Researcher: How does a binder grip a surface where acidic and basic side chains lie beside loops that mix polar groups with greasy ones? That is the problem at this site on a DUF1643 domain-containing protein from Parasutterella.

The target sequence: MSDIKKSAEISPDGLYRYSLERTWDEDKPTVLFVCLNPSTADAVEDDATVRRMINFARQFGGGRLLVGNLFAFRSKNRNDLYTAKDPVGPENDEHLRRMIEAADIVIAAWGNYGSYLDRSSQFKETFKGYDIKCLALNQTGEPTHPLYVADGTKLQDL

The starting 78-residue minibinder: LEELFEKIAEELFELFKDDENPDLEDIGEKLIEYAESREEYKEFKASEEYEEKNEEYDELIVKIVQEVLAELKEKAAQ

Backbone model:
């Protein structure tokens, strides 16, 4: 089993995780997931969400996973997101742009709470012109979080 | 652990049974919320078994959420 190279970009104060990377085949495409906010995963440890995204990235022919978020603020609990003074993070859109431009496939997966502070609409306007996919759409029109989506699900347009 | 997830699946079905169109995300978030409220699950997540077989348990969670959704859709079709 090949080793997976792992890294993350965390702000110096530890409050923001702007990106997470997992690489297992540098000769294969890069898949970016844009989620709601950082999971508990870090530069070394994966959680269930990251493992699912790795599986989807492999399924789509990728060799590198990048993870970005609508809100870069790190918290143990999603509710802390709603009390943070700057949940997006001052460098987040710059990191997102770099990841989107580096990716061969961009997948939106931030869930129903992506509408908080109009962030999902802001993201779509900021990055209009890029080809952004999703695994599924919720009834709200927001793209479904990857954790619960079945293996073999095909990409569709956001 | 299977017994724990079976109990949670029953609770999820009851929670969502009158919802006309529950999303996977809604069901999955409640599954995790209910699981993480239980000491048995917290102890399991810290165990060597989970560390060794986490992919199998990730797939189990997906399977349970998908099964609850399927049962809800089947009920709605009746």
């Amino acid at each position: 089993m090949s080793d997976i190279k792992k890294s993350a970009e965390i702000s110096p104060d530890g409050l923001y995780r702007y990106s997470l990377e997992r690489t297992w085949d540098e000769d294969k495409p890069t898949v970016l997931f844009v989620c709601l906010n950082p999971s508990t995963a870090d530069a070394v440890e994966d959680d269930a969400t990251v493992r699912r995204m790795i599986n989807f990235a492999r399924q789509f022919g990728g060799g590198r996973l990048l993870v970005g978020n609508l809100f870069a603020f790190r918290s143990k609990n999603r509710n802390d997101l709603y009390t943070a003074k700057d949940p997006v993070g001052p460098e987040n859109d710059e990191h997102l742009r770099r990841m989107i431009e580096a990716a061969d496939i961009v997948i939106a997966a931030w869930g129903n709470y992506g509408s908080y502070l109009d962030r999902s609409s802001q993201f779509k306007e900021t990055f209009k012109g890029y080809d952004i996919k999703c695994l599924a759409l919720n009834q709200t029109g927001e793209p479904t979080h990857p954790l619960y989506v079945a293996d073999g699900t095909k990409l569709q347009d956001l | 652990l299977e017994e724990l997830f079976e109990k949670i699946a029953e609770e999820l079905f009851e929670l969502f049974k009158d919802d006309e169109n529950p999303d996977l995300e809604d069901i999955g978030e409640k599954l995790i919320e209910y699981a993480e409220s239980r000491e048995e699950y917290k102890e399991f997540k810290a165990s060597e078994e989970y560390e060794e077989k986490n992919e199998e348990y990730d797939e189990l969670i997906v399977k349970i959420v998908q099964e609850v959704l399927a049962e809800l859709k089947e009920k709605a079709a009746q």

Modeller: It has to match charge, hydrogen bonding and shape together. Every structure and outcome here is a computer prediction, not a measurement. Residues belong to the binder unless we call them the target's.

Researcher: Loop residue Asp23 rests against target Asn138 and hydrogen-bonds to the backbone of target Gln139, while Leu24 in helix 2 grazes target Tyr148. What happens to predicted binding with D23Q/L24F?

Modeller: It probably deteriorates, so the starting design stays. The mutant has no reliable pose, leaving no contacts to explain the loss.

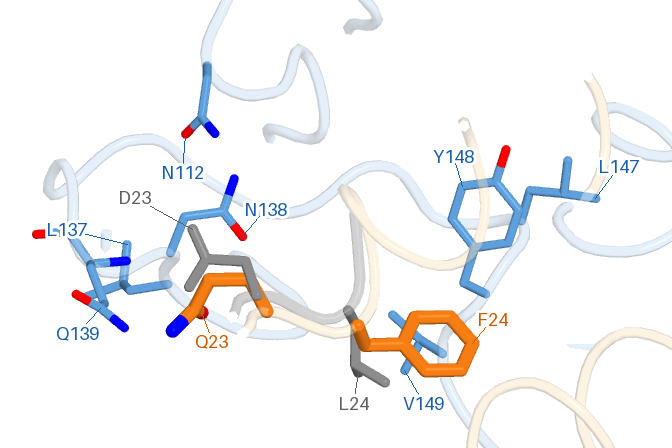
D23Q/L24F overlaid on the earlier pose near target Asn138, Gln139 and Tyr148, with old side chains gray, new ones orange and target residues blue. These views use one predicted model apiece and draw its polar contacts as dashes; the text counts only contacts that most of the models share.

Researcher: In helix 2, Glu25 hydrogen-bonds to the target's Asn138 and Asn112 backbone and leans on its His145. Asp26 brushes target Asn112. Is E25D/D26V harmful or helpful?

Modeller: Helpful, the prediction says, and both mutations carry forward. Asp25 keeps the bond to target Asn138, sits against target Thr144 and His145, and swaps its backbone partner to target His145. Leu24 gains target Val149, while Asn21 loses its packing against target Gln139. Val26 hardly engages, so the shorter acid may be what fits better, though neither mutation is tested alone.

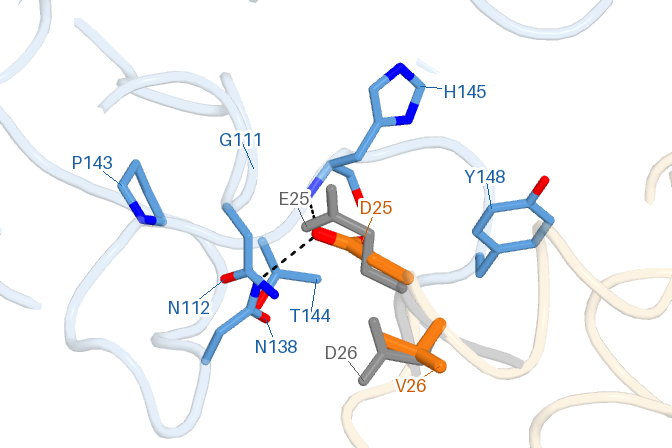
E25D/D26V beside target Asn112, Asn138, Thr144 and His145.

Researcher: Leu24 now touches target Val149, and Glu36 in helix 2 has no steady partner. Is L24Q/E36K predicted to bind more strongly, more weakly or the same?

Modeller: More strongly, making it the best design so far in the predictions. Gln24 only skims the target, Lys36 finds no lasting contact, and the Gly28 backbone loses its hydrogen bond to target Tyr148. The contacts don't explain this gain.

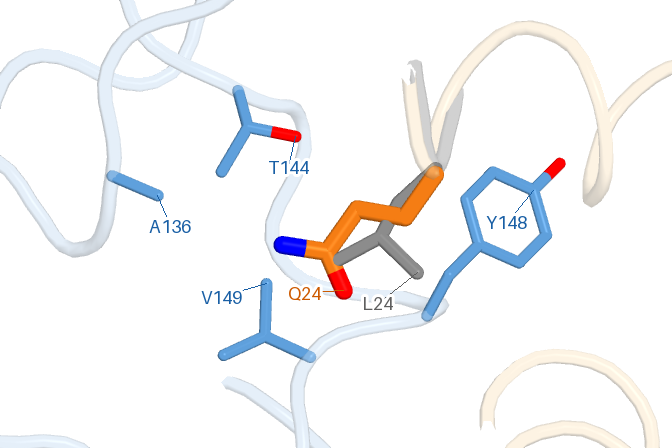
L24Q among target Ala136, Thr144, Tyr148 and Val149.

Researcher: In this design, loop residue Asn21 contacts target Gln139, including through a backbone hydrogen bond, and Asp25 bonds to target Asn138, Thr144 and His145. True or false: N21H/D25S would outperform the best design so far.

Modeller: False, it is predicted to underperform badly, with no dependable pose. Serine may be too short to span the aspartate's partners, although His21 could share the blame.

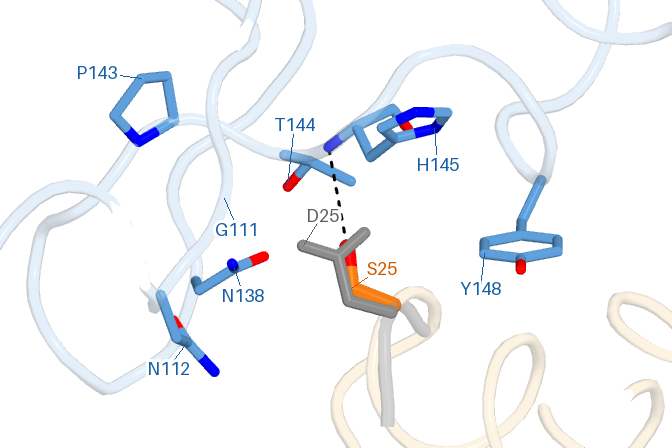
D25S near target Asn138, Thr144 and His145.

Researcher: Asp23 lies against target Asn138 and Gln139. Asp58 in helix 4 touches target Ala48 and forms a salt bridge with target Arg51. How does modelled binding respond to D23Q/D58Y?

Modeller: It probably deteriorates sharply, and the binder's placement is uncertain. Tyrosine cannot supply a negative charge for the arginine, which may matter, but D23Q also appears in an earlier losing mutant.

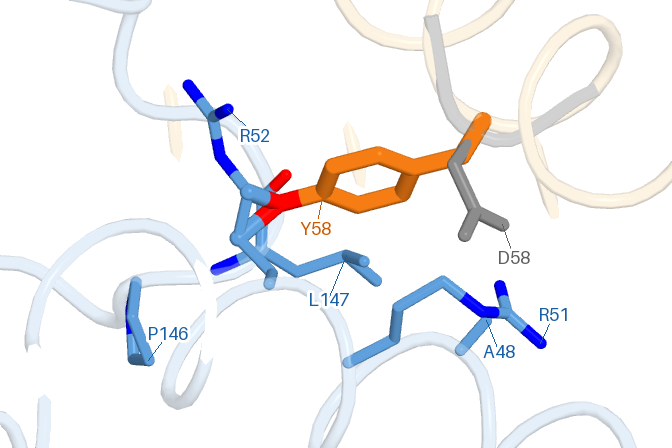
D58Y near target Ala48, Arg51 and Arg52.

Researcher: Further along helix 4, Gln66 hydrogen-bonds to the backbone of target Tyr148 and touches target Ala150. Does D58S/Q66R, which also replaces the bridging aspartate, help or harm?

Modeller: It harms predicted binding greatly. Ser58 touches target Ala48 and Arg52 without the salt bridge, and Arg66 keeps only target Ala150. Val65 also loses target Tyr148. New contacts elsewhere, including Lys36 with target Glu45, apparently cannot make up for the lost polar anchors.

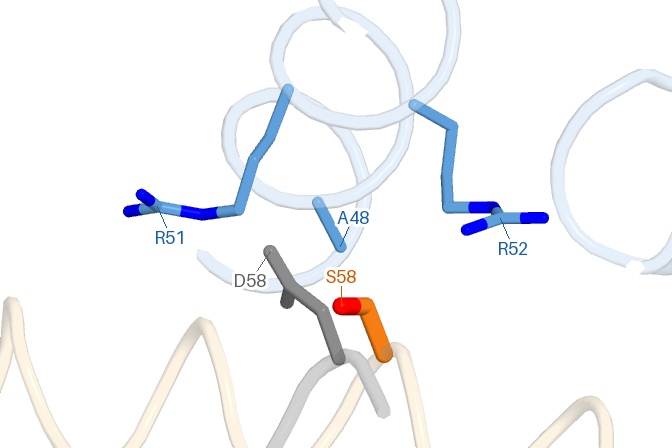
D58S with target Ala48, Arg51 and Arg52.

Researcher: Asn21 meets target Gln139, and Gly28 in helix 2 just reaches target Tyr148. Where does the prediction put N21L/G28V: stronger, weaker or unchanged?

Modeller: Much weaker, by the prediction, and without a trustworthy pose. A branched side chain at position 28 might crowd the tyrosine, but that cannot be separated from the loop change.

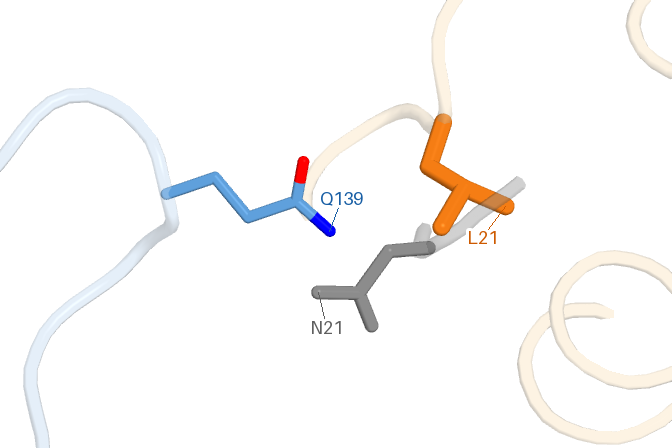
N21L beside target Gln139.

Researcher: Loop residue Pro22 brushes target Gln139, and Asp58 pairs with target Arg51. True or false: P22N/D58E would beat the best design so far.

Modeller: False, it is expected to fall far behind, and no clear pose emerges. Glutamate preserves the charge, so its extra length may fit poorly, or losing proline may loosen the loop.

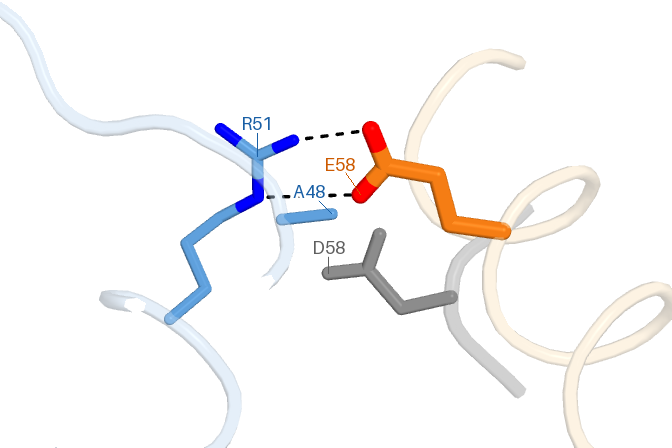
D58E beside target Ala48 and Arg51.

Researcher: Gln24 skims the target loop around its Tyr148, which Ile32 in helix 2 also grazes. What happens to computed binding with Q24I/I32S?

Modeller: It probably stays level, so neither mutation is kept. Ile24 settles against target Tyr148, Ser32 hydrogen-bonds to target Glu45, and Gly28 regains its backbone bond, while Asp58 loses target Ala48. The gains and costs may simply cancel.

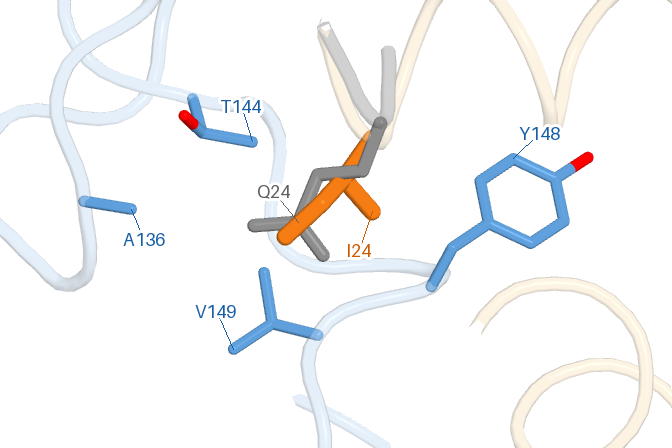
Q24I among target Thr144, Tyr148 and Val149.

Researcher: Asn54 in helix 4 rests against target Arg51, and Gln66 holds target Tyr148 and Ala150. Is N54L/Q66N harmful or helpful?

Modeller: Very harmful, according to the prediction, with no settled pose. Leucine offers the arginine no polar partner and asparagine shortens the reach at position 66, so either could contribute.

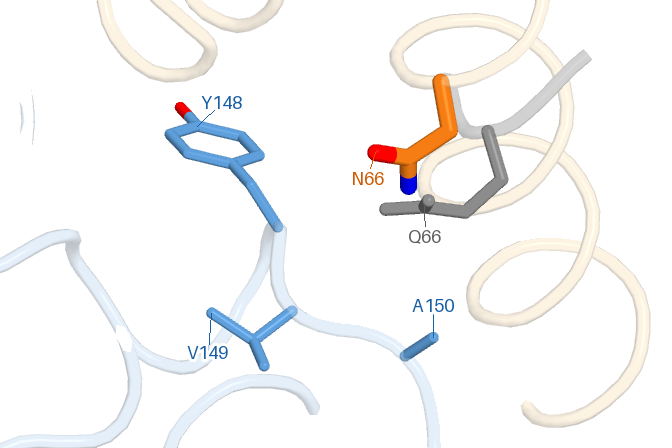
Q66N near target Tyr148, Val149 and Ala150.

Researcher: Glu29 in helix 2 forms a salt bridge with target Arg78, as Asp58 does with target Arg51. Sort E29L/D58E by expected binding: stronger, weaker or no change.

Modeller: A far weaker binder is expected, and its placement is unreliable. Leucine cannot form a salt bridge, but D58E has already appeared in a large loss, so the importance of Glu29 stays open.

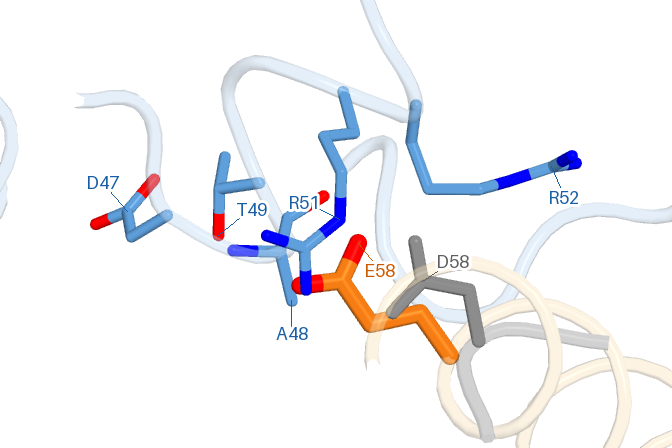
D58E superimposed on the earlier pose near target Ala48, Arg51 and Arg52.

Researcher: Gln24 makes only glancing contacts, whereas Asp25 bonds to target Asn138, Thr144 and His145. True or false: Q24A/D25L would outperform the best design so far.

Modeller: False, it would do much worse in the prediction, which finds no convincing pose. Leucine branches like aspartate, but its side chain cannot hydrogen-bond, which plausibly leaves those polar target groups unsatisfied.

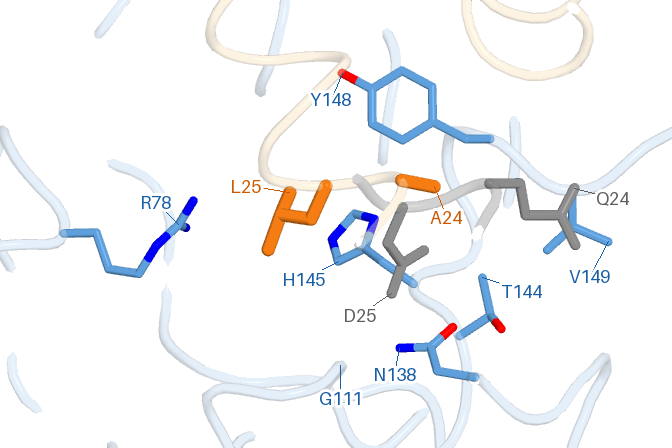
Q24A/D25L near target Asn138, Thr144, His145 and Tyr148.

Researcher: Val62 in helix 4 nestles against target Arg52, Tyr148 and Ala150, and Gln66 shares the last two partners. What does V62A/Q66N do to predicted binding?

Modeller: It probably deteriorates. Ala62 scarcely reaches its neighbours, and Asn66 keeps the bond to the backbone of target Tyr148 but loses target Ala150. Despite some new contacts from helix 2, the smaller side chains seem to leave this patch underfilled.

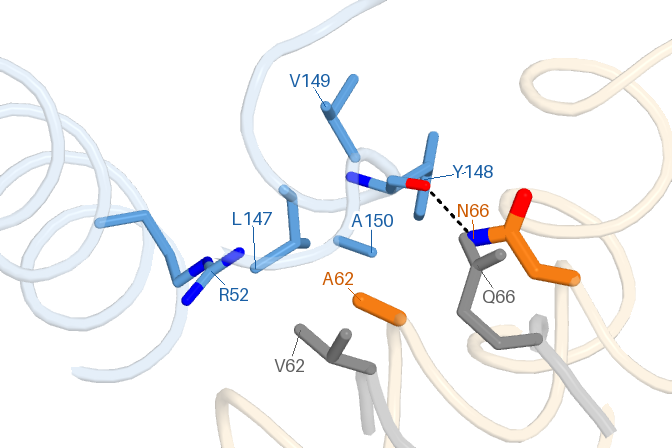
V62A/Q66N with target Arg52, Tyr148 and Ala150.

Researcher: D25K/E29V replaces both the aspartate bonded around target His145 and the glutamate paired with target Arg78. Harmful or helpful?

Modeller: Severely harmful, the computation suggests, and no pose is credible. Lysine is long and positive where a compact acid seems to fit, and valine gives up the salt bridge.

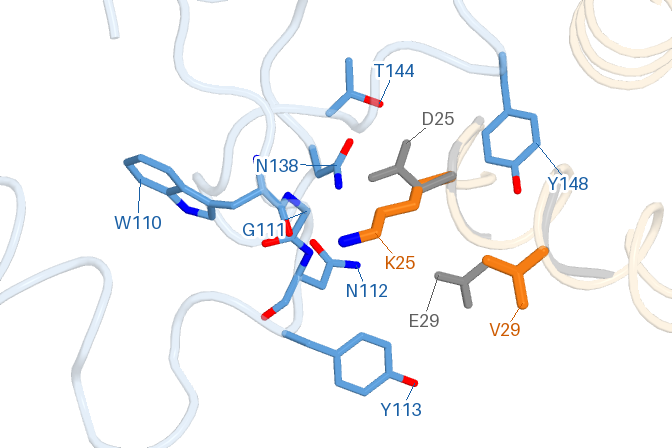
D25K/E29V placed on the earlier pose near target Asn112, Asn138, Thr144 and Tyr148.

Researcher: Ile32 only grazes target Tyr148, and Asn54 leans on target Arg51. Does I32L/N54E count as a stronger, weaker or unchanged binder in the prediction?

Modeller: A much stronger predicted binder, and it becomes the best design so far. Leu32 fits against target Glu45 and Tyr148, and Glu54 adds a salt bridge to target Arg51. Lys36 pairs with target Glu45, Tyr57 reaches target Ala48, and Ile61 meets target Leu147. Charge pairing and closer packing may both contribute, but neither mutation can take sole credit.

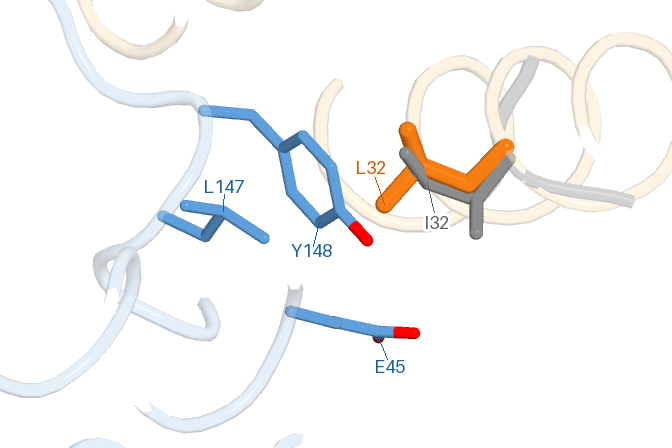
I32L with target Glu45, Leu147 and Tyr148.

Researcher: Lys36 now bridges to target Asp42 and Glu45, and Gln66 still bonds to the backbone of target Tyr148. True or false: K36V/Q66L would outperform this design.

Modeller: False, it is predicted to underperform by a wide margin. Val36 has no steady contact, and Leu66 lies against target Tyr148, Val149 and Ala150 without the hydrogen bond. Lys45 in helix 3 also loses its bridge to target Asp42. Greasy contact appears a poor substitute for those polar links.

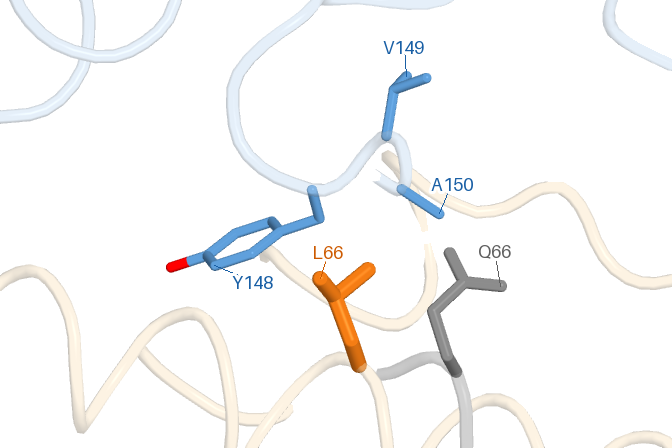
Q66L beside target Tyr148, Val149 and Ala150.

Researcher: Gln24 now rests on target Thr144, and Tyr50 in helix 4 on target Val44. What happens to modelled binding with Q24R/Y50R?

Modeller: It probably deteriorates greatly. Both arginines keep those partners, and Arg24 adds target Tyr148 and Val149. However, Asp25 loses target Tyr148, Lys45 its bridge to target Asp42, and Val62 target Arg52. Added positive charge near an arginine-bearing surface may unsettle the wider fit.

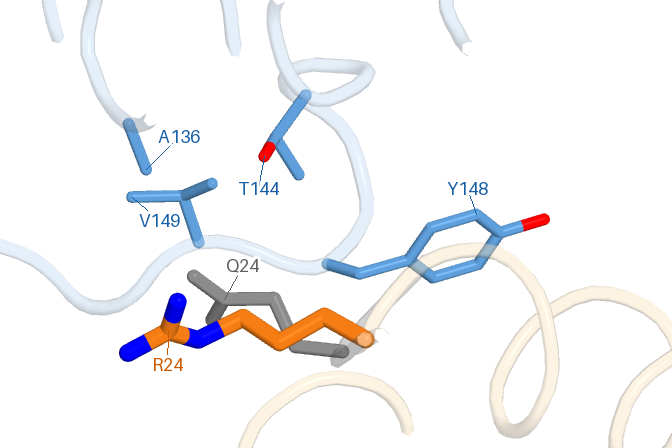
Q24R among target Thr144, Tyr148 and Val149.

Researcher: Which design comes out best overall?

Modeller: The one carrying L24Q/E25D/D26V/I32L/E36K/N54E. It has a confidently modelled interface and is predicted to bind far better than the start.

Its sequence: LEELFEKIAEELFELFKDDENPDQDVIGEKLLEYAKSREEYKEFKASEEYEEKEEEYDELIVKIVQEVLAELKEKAAQ

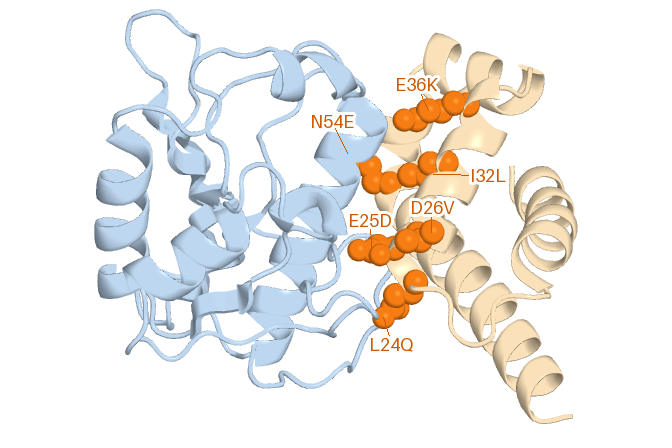
The final complex, with the target pale blue, the binder pale orange and side chains that differ from the start as orange spheres.

Researcher: So what does this target want from a binder?

Modeller: The predictions favor short acids at positions 23 and 25, hydrogen-bonding to the target loop that carries its Asn138, Gln139 and His145. They also favor matched charges: Glu54 and Asp58 at target Arg51, Lys36 at target Asp42 and Glu45, and Lys45 at target Asp42. Around target Tyr148, they favor nonpolar packing from Leu32, Ile61, Val62 and Val65, with Gln66 supplying both reach and a hydrogen bond to the target backbone.

They disfavor replacing Asp25, changing Asp58 even to glutamate, shrinking Val62 and Gln66, trading polar anchors for greasy side chains, and placing arginines at positions 24 and 50. Because the mutations come in pairs, each preference for a single position remains an inference.